Q: What chemical problem does this site pose for a minibinder?

A: The target is a secreted protein from Pseudomonadota, possibly just one domain of it. The site spans strands and loops where many side chains are small or polar and only a few are hydrophobic. A binder has limited greasy surface to bury, and any polar group it covers needs a partner to replace water.

Q: The target sequence is: MTMMVKDPGTRIDFEIDWAAAYPDGQAIVASAWAVVPDEEGGLSIAGSAHDLTQATVTLATGVAGHVYRVTNRVTMSDGQIDERSVAVRVEER
The starting binder, 86 residues long, is: SNLWKRLAKNRLVAVAKSPKQIDEVMEIVRDFVDEAIEDGEKSVKVIVLRENEDGSYDAENFDLDLDGIEEELKEFYERSLKFLRR

Predicted structure:
């Protein structure tokens, strides 16, 4: 699982490219993001978007020293539901 | 606002917001079909996405047999227009 590091005061964009997982071709028809743990002052979703093959999230805030799992859940054009996660560690810099 | 992408040699996705864009969809699909025939494909899959106000899509999937493609394109047009009007 990919590990990213983020300062509490910054916003970062992160992108998942789903095209590589579907070499025969599928498009994203819906995309949702979630962060765990859900805690006060924790890592939050400031925004999200997707195009036909890529999903993007903007992450903000987070408690220094904590690690969060950020999951993208997509619905593909053939009805498949898939998901992928990254780990985000929040650290003061 | 009009999006399309060749997802594979034999699979295309095209996006429309309304039935008013059907002629643009047909132009894209015909160009893709011509390329697929030149590539030696026997059939293609076309995904038509109708964009919702919240940015998600409704999807309709079409299989087109490239043998007899003119009839396939007529049926595709009629079915896509109905889909975009729903």
């Amino acid at each position: 699982m990919t590990m990213m590091v983020k300062d509490p005061g910054t916003r970062i964009d992160f992108e998942i490219d789903w095209a590589a997982a579907y070499p025969d071709g599928q498009a994203i028809v819906a995309s949702a993001w979630a962060v765990v743990p859900d805690e006060e002052g924790g890592l939050s979703i400031a925004g999200s978007a997707h195009d036909l093959t890529q999903a993007t999230v903007t992450l903000a805030t987070g408690v220094a020293g904590h690690v969060y799992r950020v999951t993208n859940r997509v619905t593909m054009s053939d009805g498949q539901i898939d998901e992928r996660s990254v780990a985000v560690r929040v650290e003061e810099r | 606002s009009n999006l399309w992408k060749r997802l594979a040699k034999n699979r295309l996705v095209a996006v429309a917001k309304s039935p008013k864009q059907i002629d643009e969809v047909m132009e894209i699909v015909r160009d893709f079909v011509d390329e697929a025939i030149e590539d030696g494909e026997k059939s293609v899959k076309v995904i038509v996405l109708r964009e919702n106000e919240d940015g998600s899509y409704d999807a309709e999937n079409f299989d087109l047999d490239l043998d007899g493609i003119e009839e396939e394109l007529k049926e595709f047009y009629e079915r896509s227009l109905k889909f975009l009007r729903r």
How are mutations judged?

A: Each design is compared with the best design so far, and all structures and outcomes are computed predictions, not measurements.

Q: What does Trp4Tyr/Tyr57Phe do, in the binder's first and fourth strands?

A: The starting design has no reliable placement on the target, so neither old residue has known contacts. The pair gives a poorer predicted binder, still without a dependable pose. The two effects cannot be separated, and the start is kept.

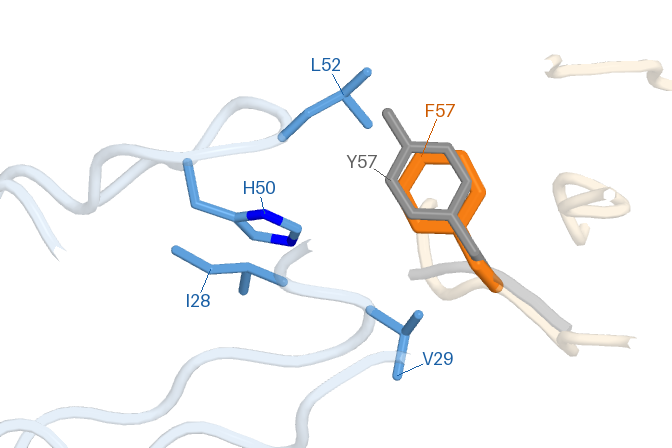
Tyr57Phe near target Ile28, Val29, His50 and Leu52, with the old side chain gray, the new one orange and target residues blue. Only one of the repeated predictions is pictured each time, with dashes for its possible hydrogen bonds; only those that persist from model to model count as bonds in the text.

Q: And Ala8Asn, in the first strand?

A: Ala8 likewise has no assignable partner. The variant is expected to be a weaker binder and is dropped. Its placement stays uncertain, so contacts offer no explanation.

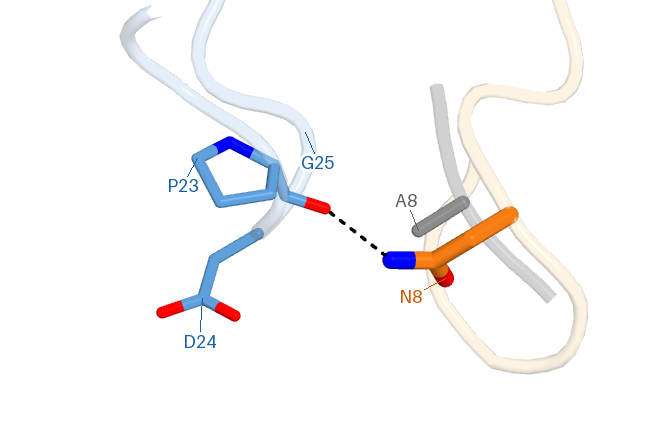
Ala8Asn near target Pro23, Asp24 and Gly25.

Q: What about Arg11Glu, in the second strand?

A: Arg11's partners are unknown at this stage. Reversing its charge makes a poorer predicted binder, with no trustworthy pose to show why. Arginine stays.

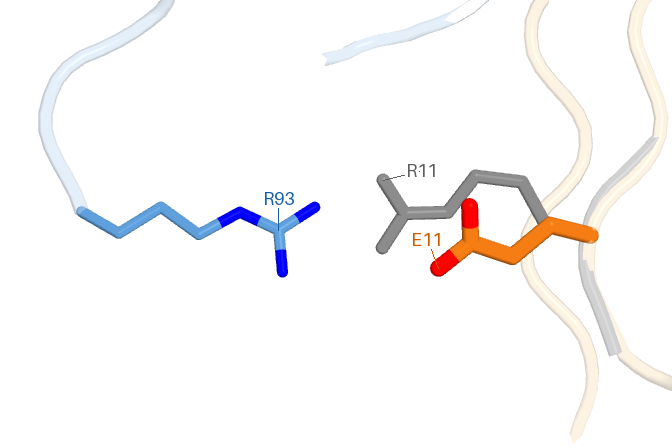
Arg11Glu near target Arg93, with the old binder laid onto the new pose.

Q: How does Ser56Asn fare, in the fourth strand?

A: Ser56 has no defined contacts. The mutant is a better predicted binder and becomes the best design so far, now with a well-defined pose. Asn56 rests against target Ala30 and hydrogen-bonds to target His50. Its amide reaches farther than serine's hydroxyl, which probably helps fix the strand in place.

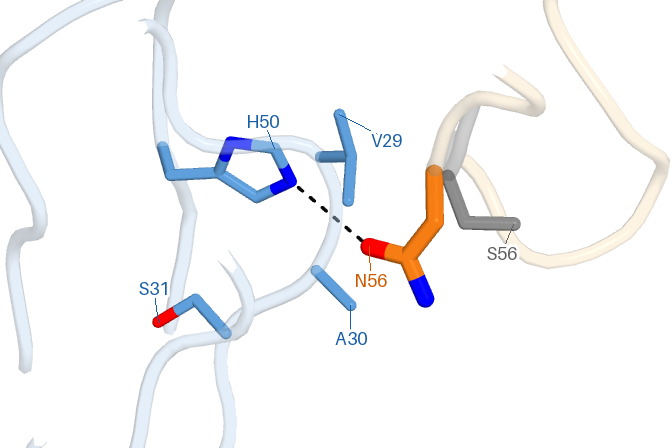
Ser56Asn near target Val29, Ala30, Ser31 and His50.

Q: What happens with Asn56Lys?

A: Asn56 starts with those contacts to Ala30 and His50. With lysine the design is expected to be a much weaker binder, and the pose becomes uncertain. A long, charged chain presumably cannot reproduce the compact amide's fit, so asparagine remains.

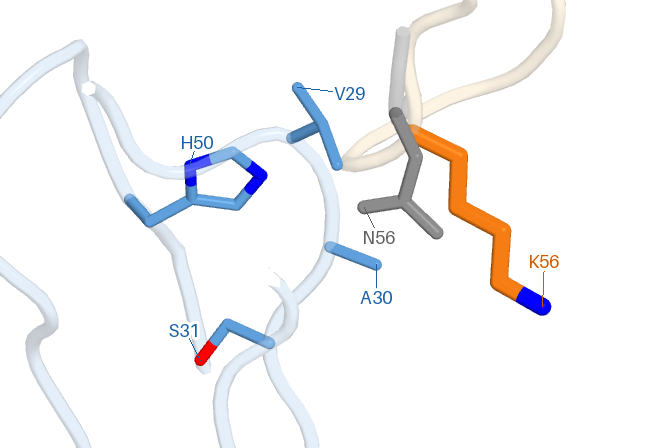
Asn56Lys near target Val29, Ala30, Ser31 and His50.

Q: What does Arg11Gln do?

A: Arg11 now hydrogen-bonds to the backbone of target Asp24 and Gly25 and lies against Gly25. Glutamine yields a poorer predicted binder with no reliable placement, and is discarded. Arginine's reach and multiple hydrogen-bond donors likely suit the loop's carbonyls better.

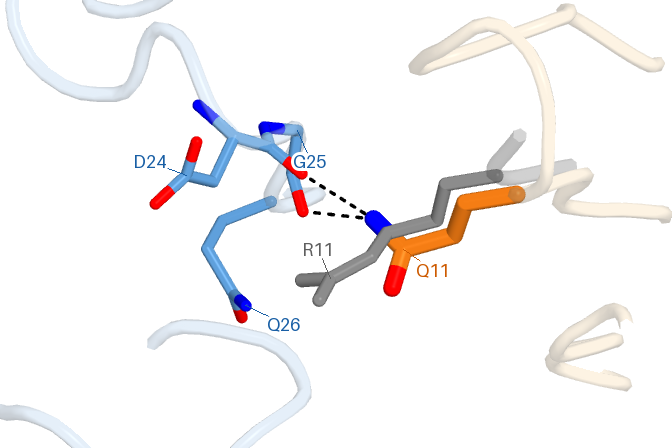
Arg11Gln near target Asp24, Gly25 and Gln26.

Q: And Val25Ile, in the binder's first helix?

A: Binder Val25 has no lasting contact with the target. Predicted binding is essentially unchanged. Isoleucine makes no steady contact either, which may be why the extra carbon matters little. Valine is retained.

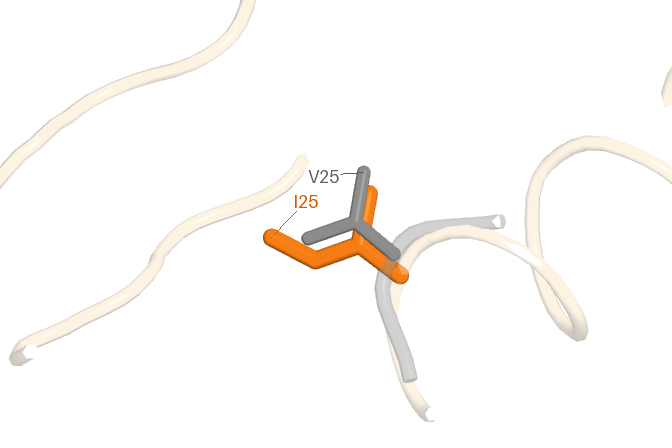
Val25Ile, with no target residue close enough to draw.

Q: What about Ala8Gly?

A: Ala8 only grazes target Pro23 and Asp24. The glycine variant is a far poorer predicted binder, loses its defined pose and is rejected. Such light contacts hardly explain that. Glycine's flexibility may instead loosen the binder's first strand.

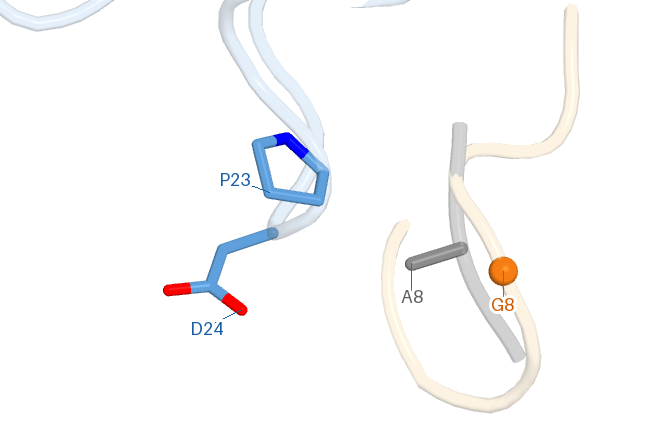
Ala8Gly near target Pro23 and Asp24, with the variant laid onto the earlier design's pose.

Q: How does Tyr57Val/Ala59Asn fare, both in the fourth strand?

A: Tyr57 pairs backbone to backbone with target Val29 and presses against Val29, His50 and Leu52, while Ala59 just brushes Val29 and Ser77. This design is expected to be a much weaker binder and is set aside, with no dependable pose. Losing the ring's broad packing is a plausible cause, but Asn59 could also contribute.

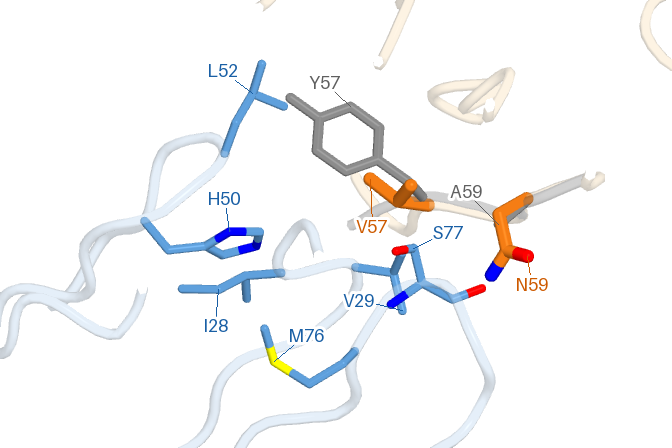
Tyr57Val/Ala59Asn near target Ile28, Val29, His50, Leu52, Met76 and Ser77, with the variant laid onto the earlier design's pose.

Q: And Ile47Trp/Asn56Asp?

A: Ile47, in the third strand, touches target Ser77, and Asn56 engages Ala30 and His50. The result is a much poorer predicted binder whose placement is uncertain, so neither mutation is kept. Tryptophan may crowd the interface, and aspartate swaps a hydrogen-bond donor for a charge. Either could be responsible.

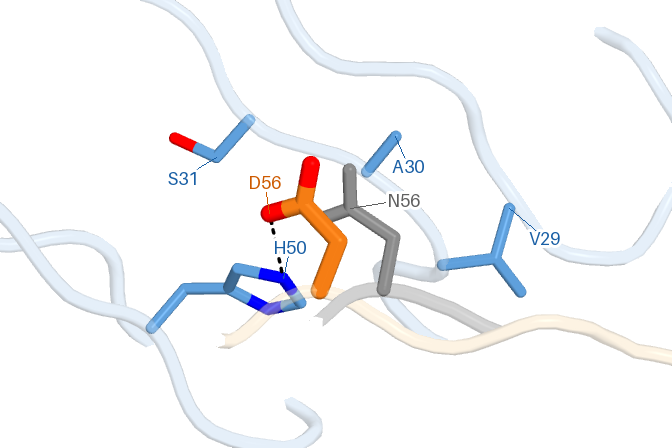
Asn56Asp near target Val29, Ala30, Ser31 and His50.

Q: What does Leu7Phe do, in the first strand?

A: Leu7 sits against target Gly25 and Gln26. Phenylalanine is expected to make a weaker binder, and the pose is no longer reliable. A rigid ring may fit this loop less well than leucine, which stays.

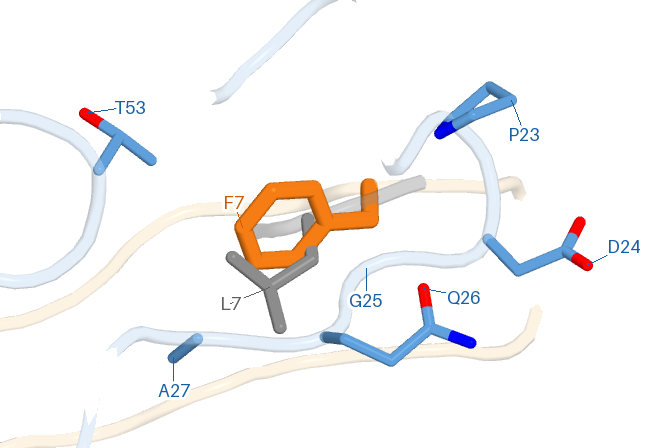
Leu7Phe near target Pro23, Asp24, Gly25, Gln26, Ala27 and Thr53.

Q: What about Leu3Trp, in a loop near the binder's N-terminus?

A: Leu3 makes no persistent target contact. The tryptophan version is a better predicted binder and takes over as the best design so far. Trp3 makes none either, so the contacts leave the gain unexplained.

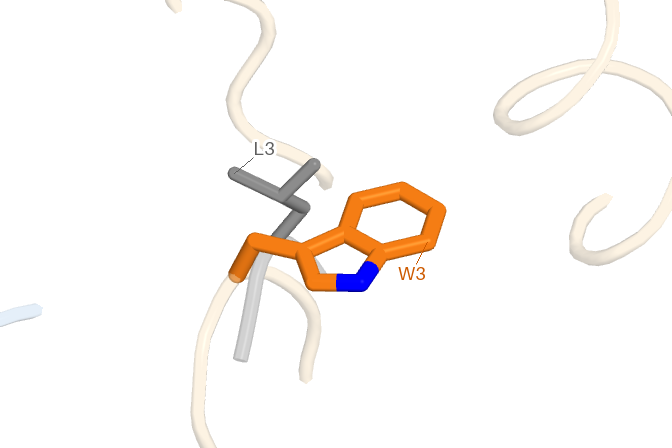
Leu3Trp, with no target residue close enough to draw.

Q: What happens with Asp39Glu/Ala59Met?

A: Asp39, in the first helix, has no steady target partner, and Ala59 skims Val29 and Ser77. The design is expected to be a much stronger binder, and both mutations are carried forward. Glu39 still has no partner, while Met59 packs against target Ser77.

Elsewhere, binder Val15 meets target Leu52, and Asn56 adds a hydrogen bond to the backbone of target Ser31. Binder Lys5 loses its hydrogen bond to Thr53, Arg11 its packing on Gly25, and Ile47 its contact with Ser77. Methionine may fill a gap and reseat the binder, but neither mutation is tested alone.

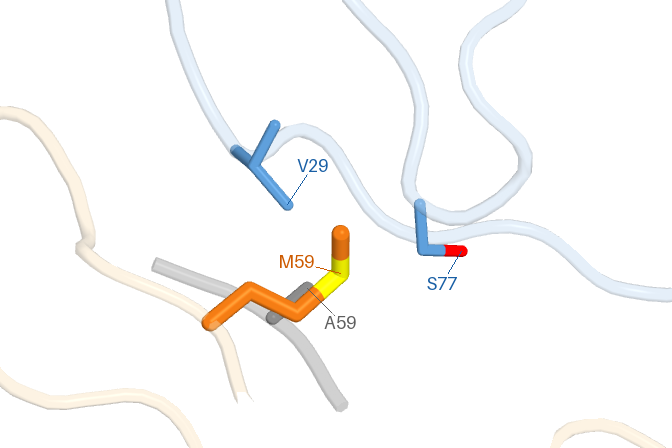
Ala59Met near target Val29 and Ser77.

Q: And Glu27Ser, in the first helix?

A: Binder Glu27 does not consistently touch the target. The variant is about as good a predicted binder as before. Serine finds no partner either, suggesting that the position matters little, and glutamate is kept.

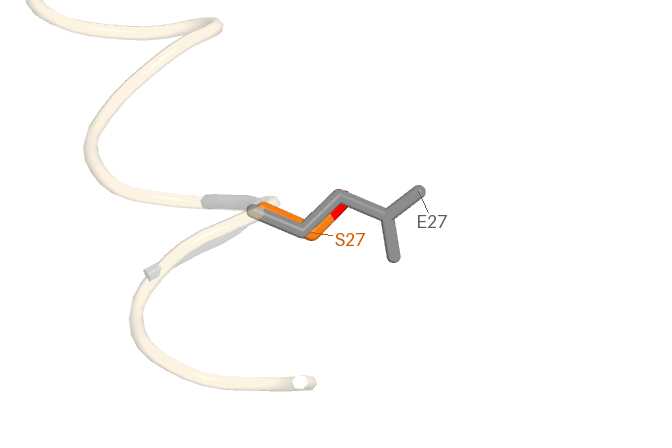
Glu27Ser, with no target residue close enough to draw.

Q: How does Ala8Asn/Glu51Ser fare?

A: Ala8 lightly touches target Asp24, and Glu51, in the third strand, has no steady contact. The pair makes a poorer predicted binder and is dropped. Ser51 gains no partner. Asn8 hydrogen-bonds to the backbone of Asp24, but Arg11 loses its own bond there. The two may compete for that backbone, though Ser51 could share the blame.

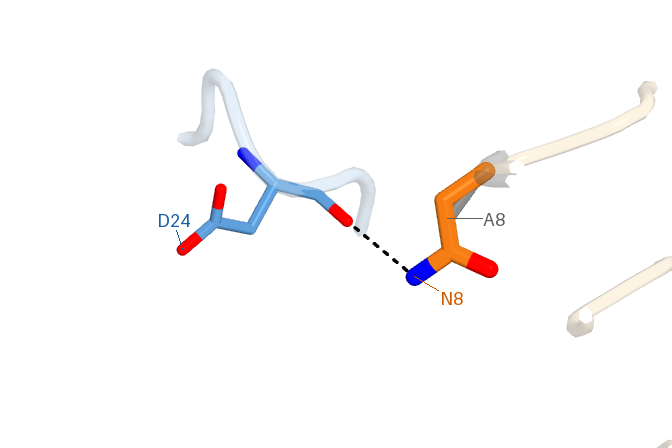
Ala8Asn near target Asp24.

Q: What about Arg11Thr/Glu27Ser?

A: Arg11 bonds to the backbone of target Asp24 and Gly25, while Glu27 has no target partner. A much weaker binder is expected, and the design is rejected. Neither new residue holds a contact. Since Glu27Ser alone changes little, the likely cause is that threonine cannot reach the loop.

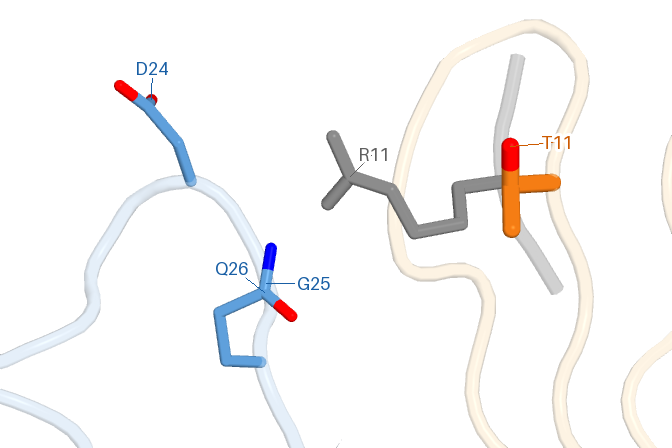
Arg11Thr near target Asp24, Gly25 and Gln26.

Q: And Arg11Thr/Glu51Ser?

A: Arg11 begins with the same backbone bonds, and Glu51 with no steady contact. This is a poorer predicted binder and is not kept. Neither replacement engages the target, again pointing to the lost arginine bonds. The contacts do not explain why the drop is smaller than with Glu27Ser.

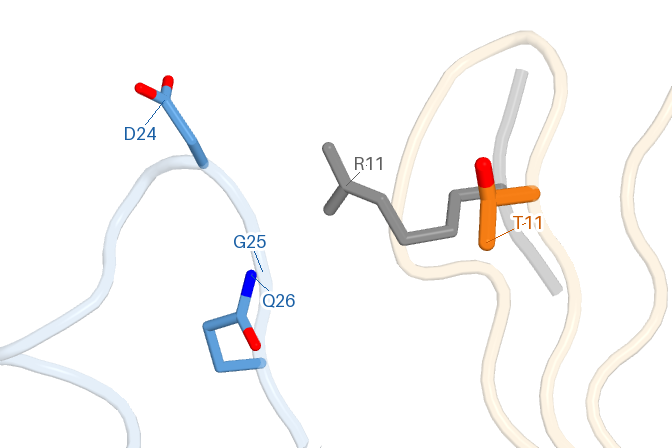
Arg11Thr near target Asp24, Gly25 and Gln26.

Q: What does Asn56Ser do?

A: Asn56 lies against target Ala30 and hydrogen-bonds to both His50 and the Ser31 backbone. Restoring serine gives a far poorer predicted binder with no reliable pose, so asparagine stays. Serine is probably too short to bridge those partners, and the other retained mutations do not compensate.

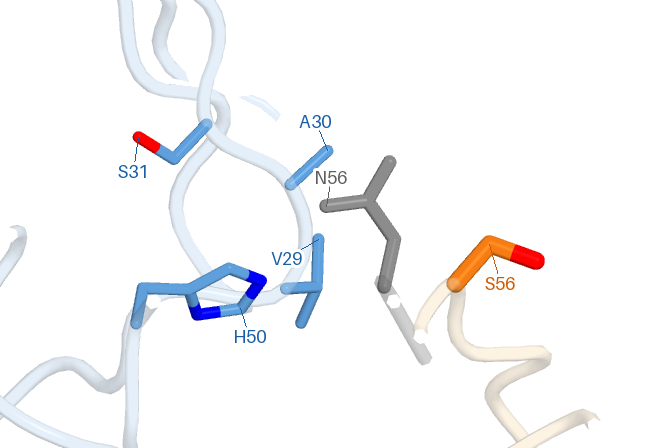
Asn56Ser near target Val29, Ala30, Ser31 and His50, with the variant laid onto the earlier design's pose.

Q: Which design is best overall?

A: The one carrying Leu3Trp/Asp39Glu/Ser56Asn/Ala59Met. It is expected to be a much stronger binder than the start, and its interface is predicted with confidence.

Its sequence is: SNWWKRLAKNRLVAVAKSPKQIDEVMEIVRDFVDEAIEEGEKSVKVIVLRENEDGNYDMENFDLDLDGIEEELKEFYERSLKFLRR

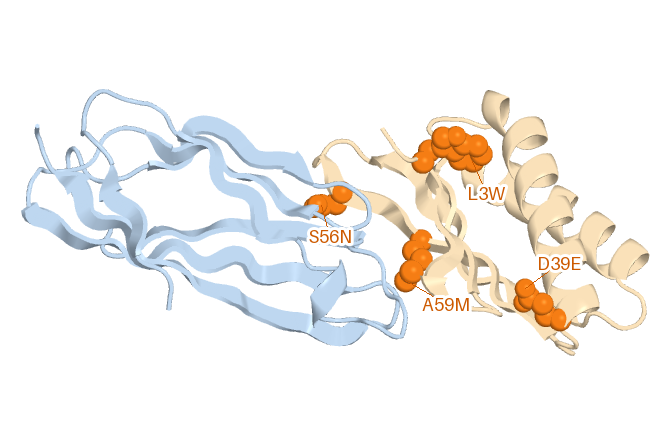
The whole final complex, with the target pale blue, the binder pale orange and side chains that differ from the start as orange spheres.

Q: What does this target want from a binder?

A: The predictions favor a strand laid alongside target Val29. Binder Tyr57 pairs with that backbone and covers Val29 and His50 with its ring, while the backbone of Gly55 bonds to His50. Position 56 has the clearest preference, a neutral asparagine amide linking His50 to the Ser31 backbone. Methionine at 59 supplies flexible packing against Ser77, though its benefit is seen only together with Glu39.

At the target's loop, the predictions favor arginine at 11 for the Asp24 and Gly25 backbone, leucine at 7 against Gly25 and Gln26, and alanine at 8. Binder Val13 and Val15 provide small hydrophobic surfaces for Leu52, with Val13 also meeting Ala27, and Lys5 rests on Thr53, though none of these three is varied. Trp3 helps for reasons the contacts do not reveal.

The predictions disfavor serine or a charged residue at 56, shorter side chains at 11, phenylalanine at 7, and glycine or asparagine at 8. Replacing Tyr57 also looks risky, although it is only tried alongside other mutations.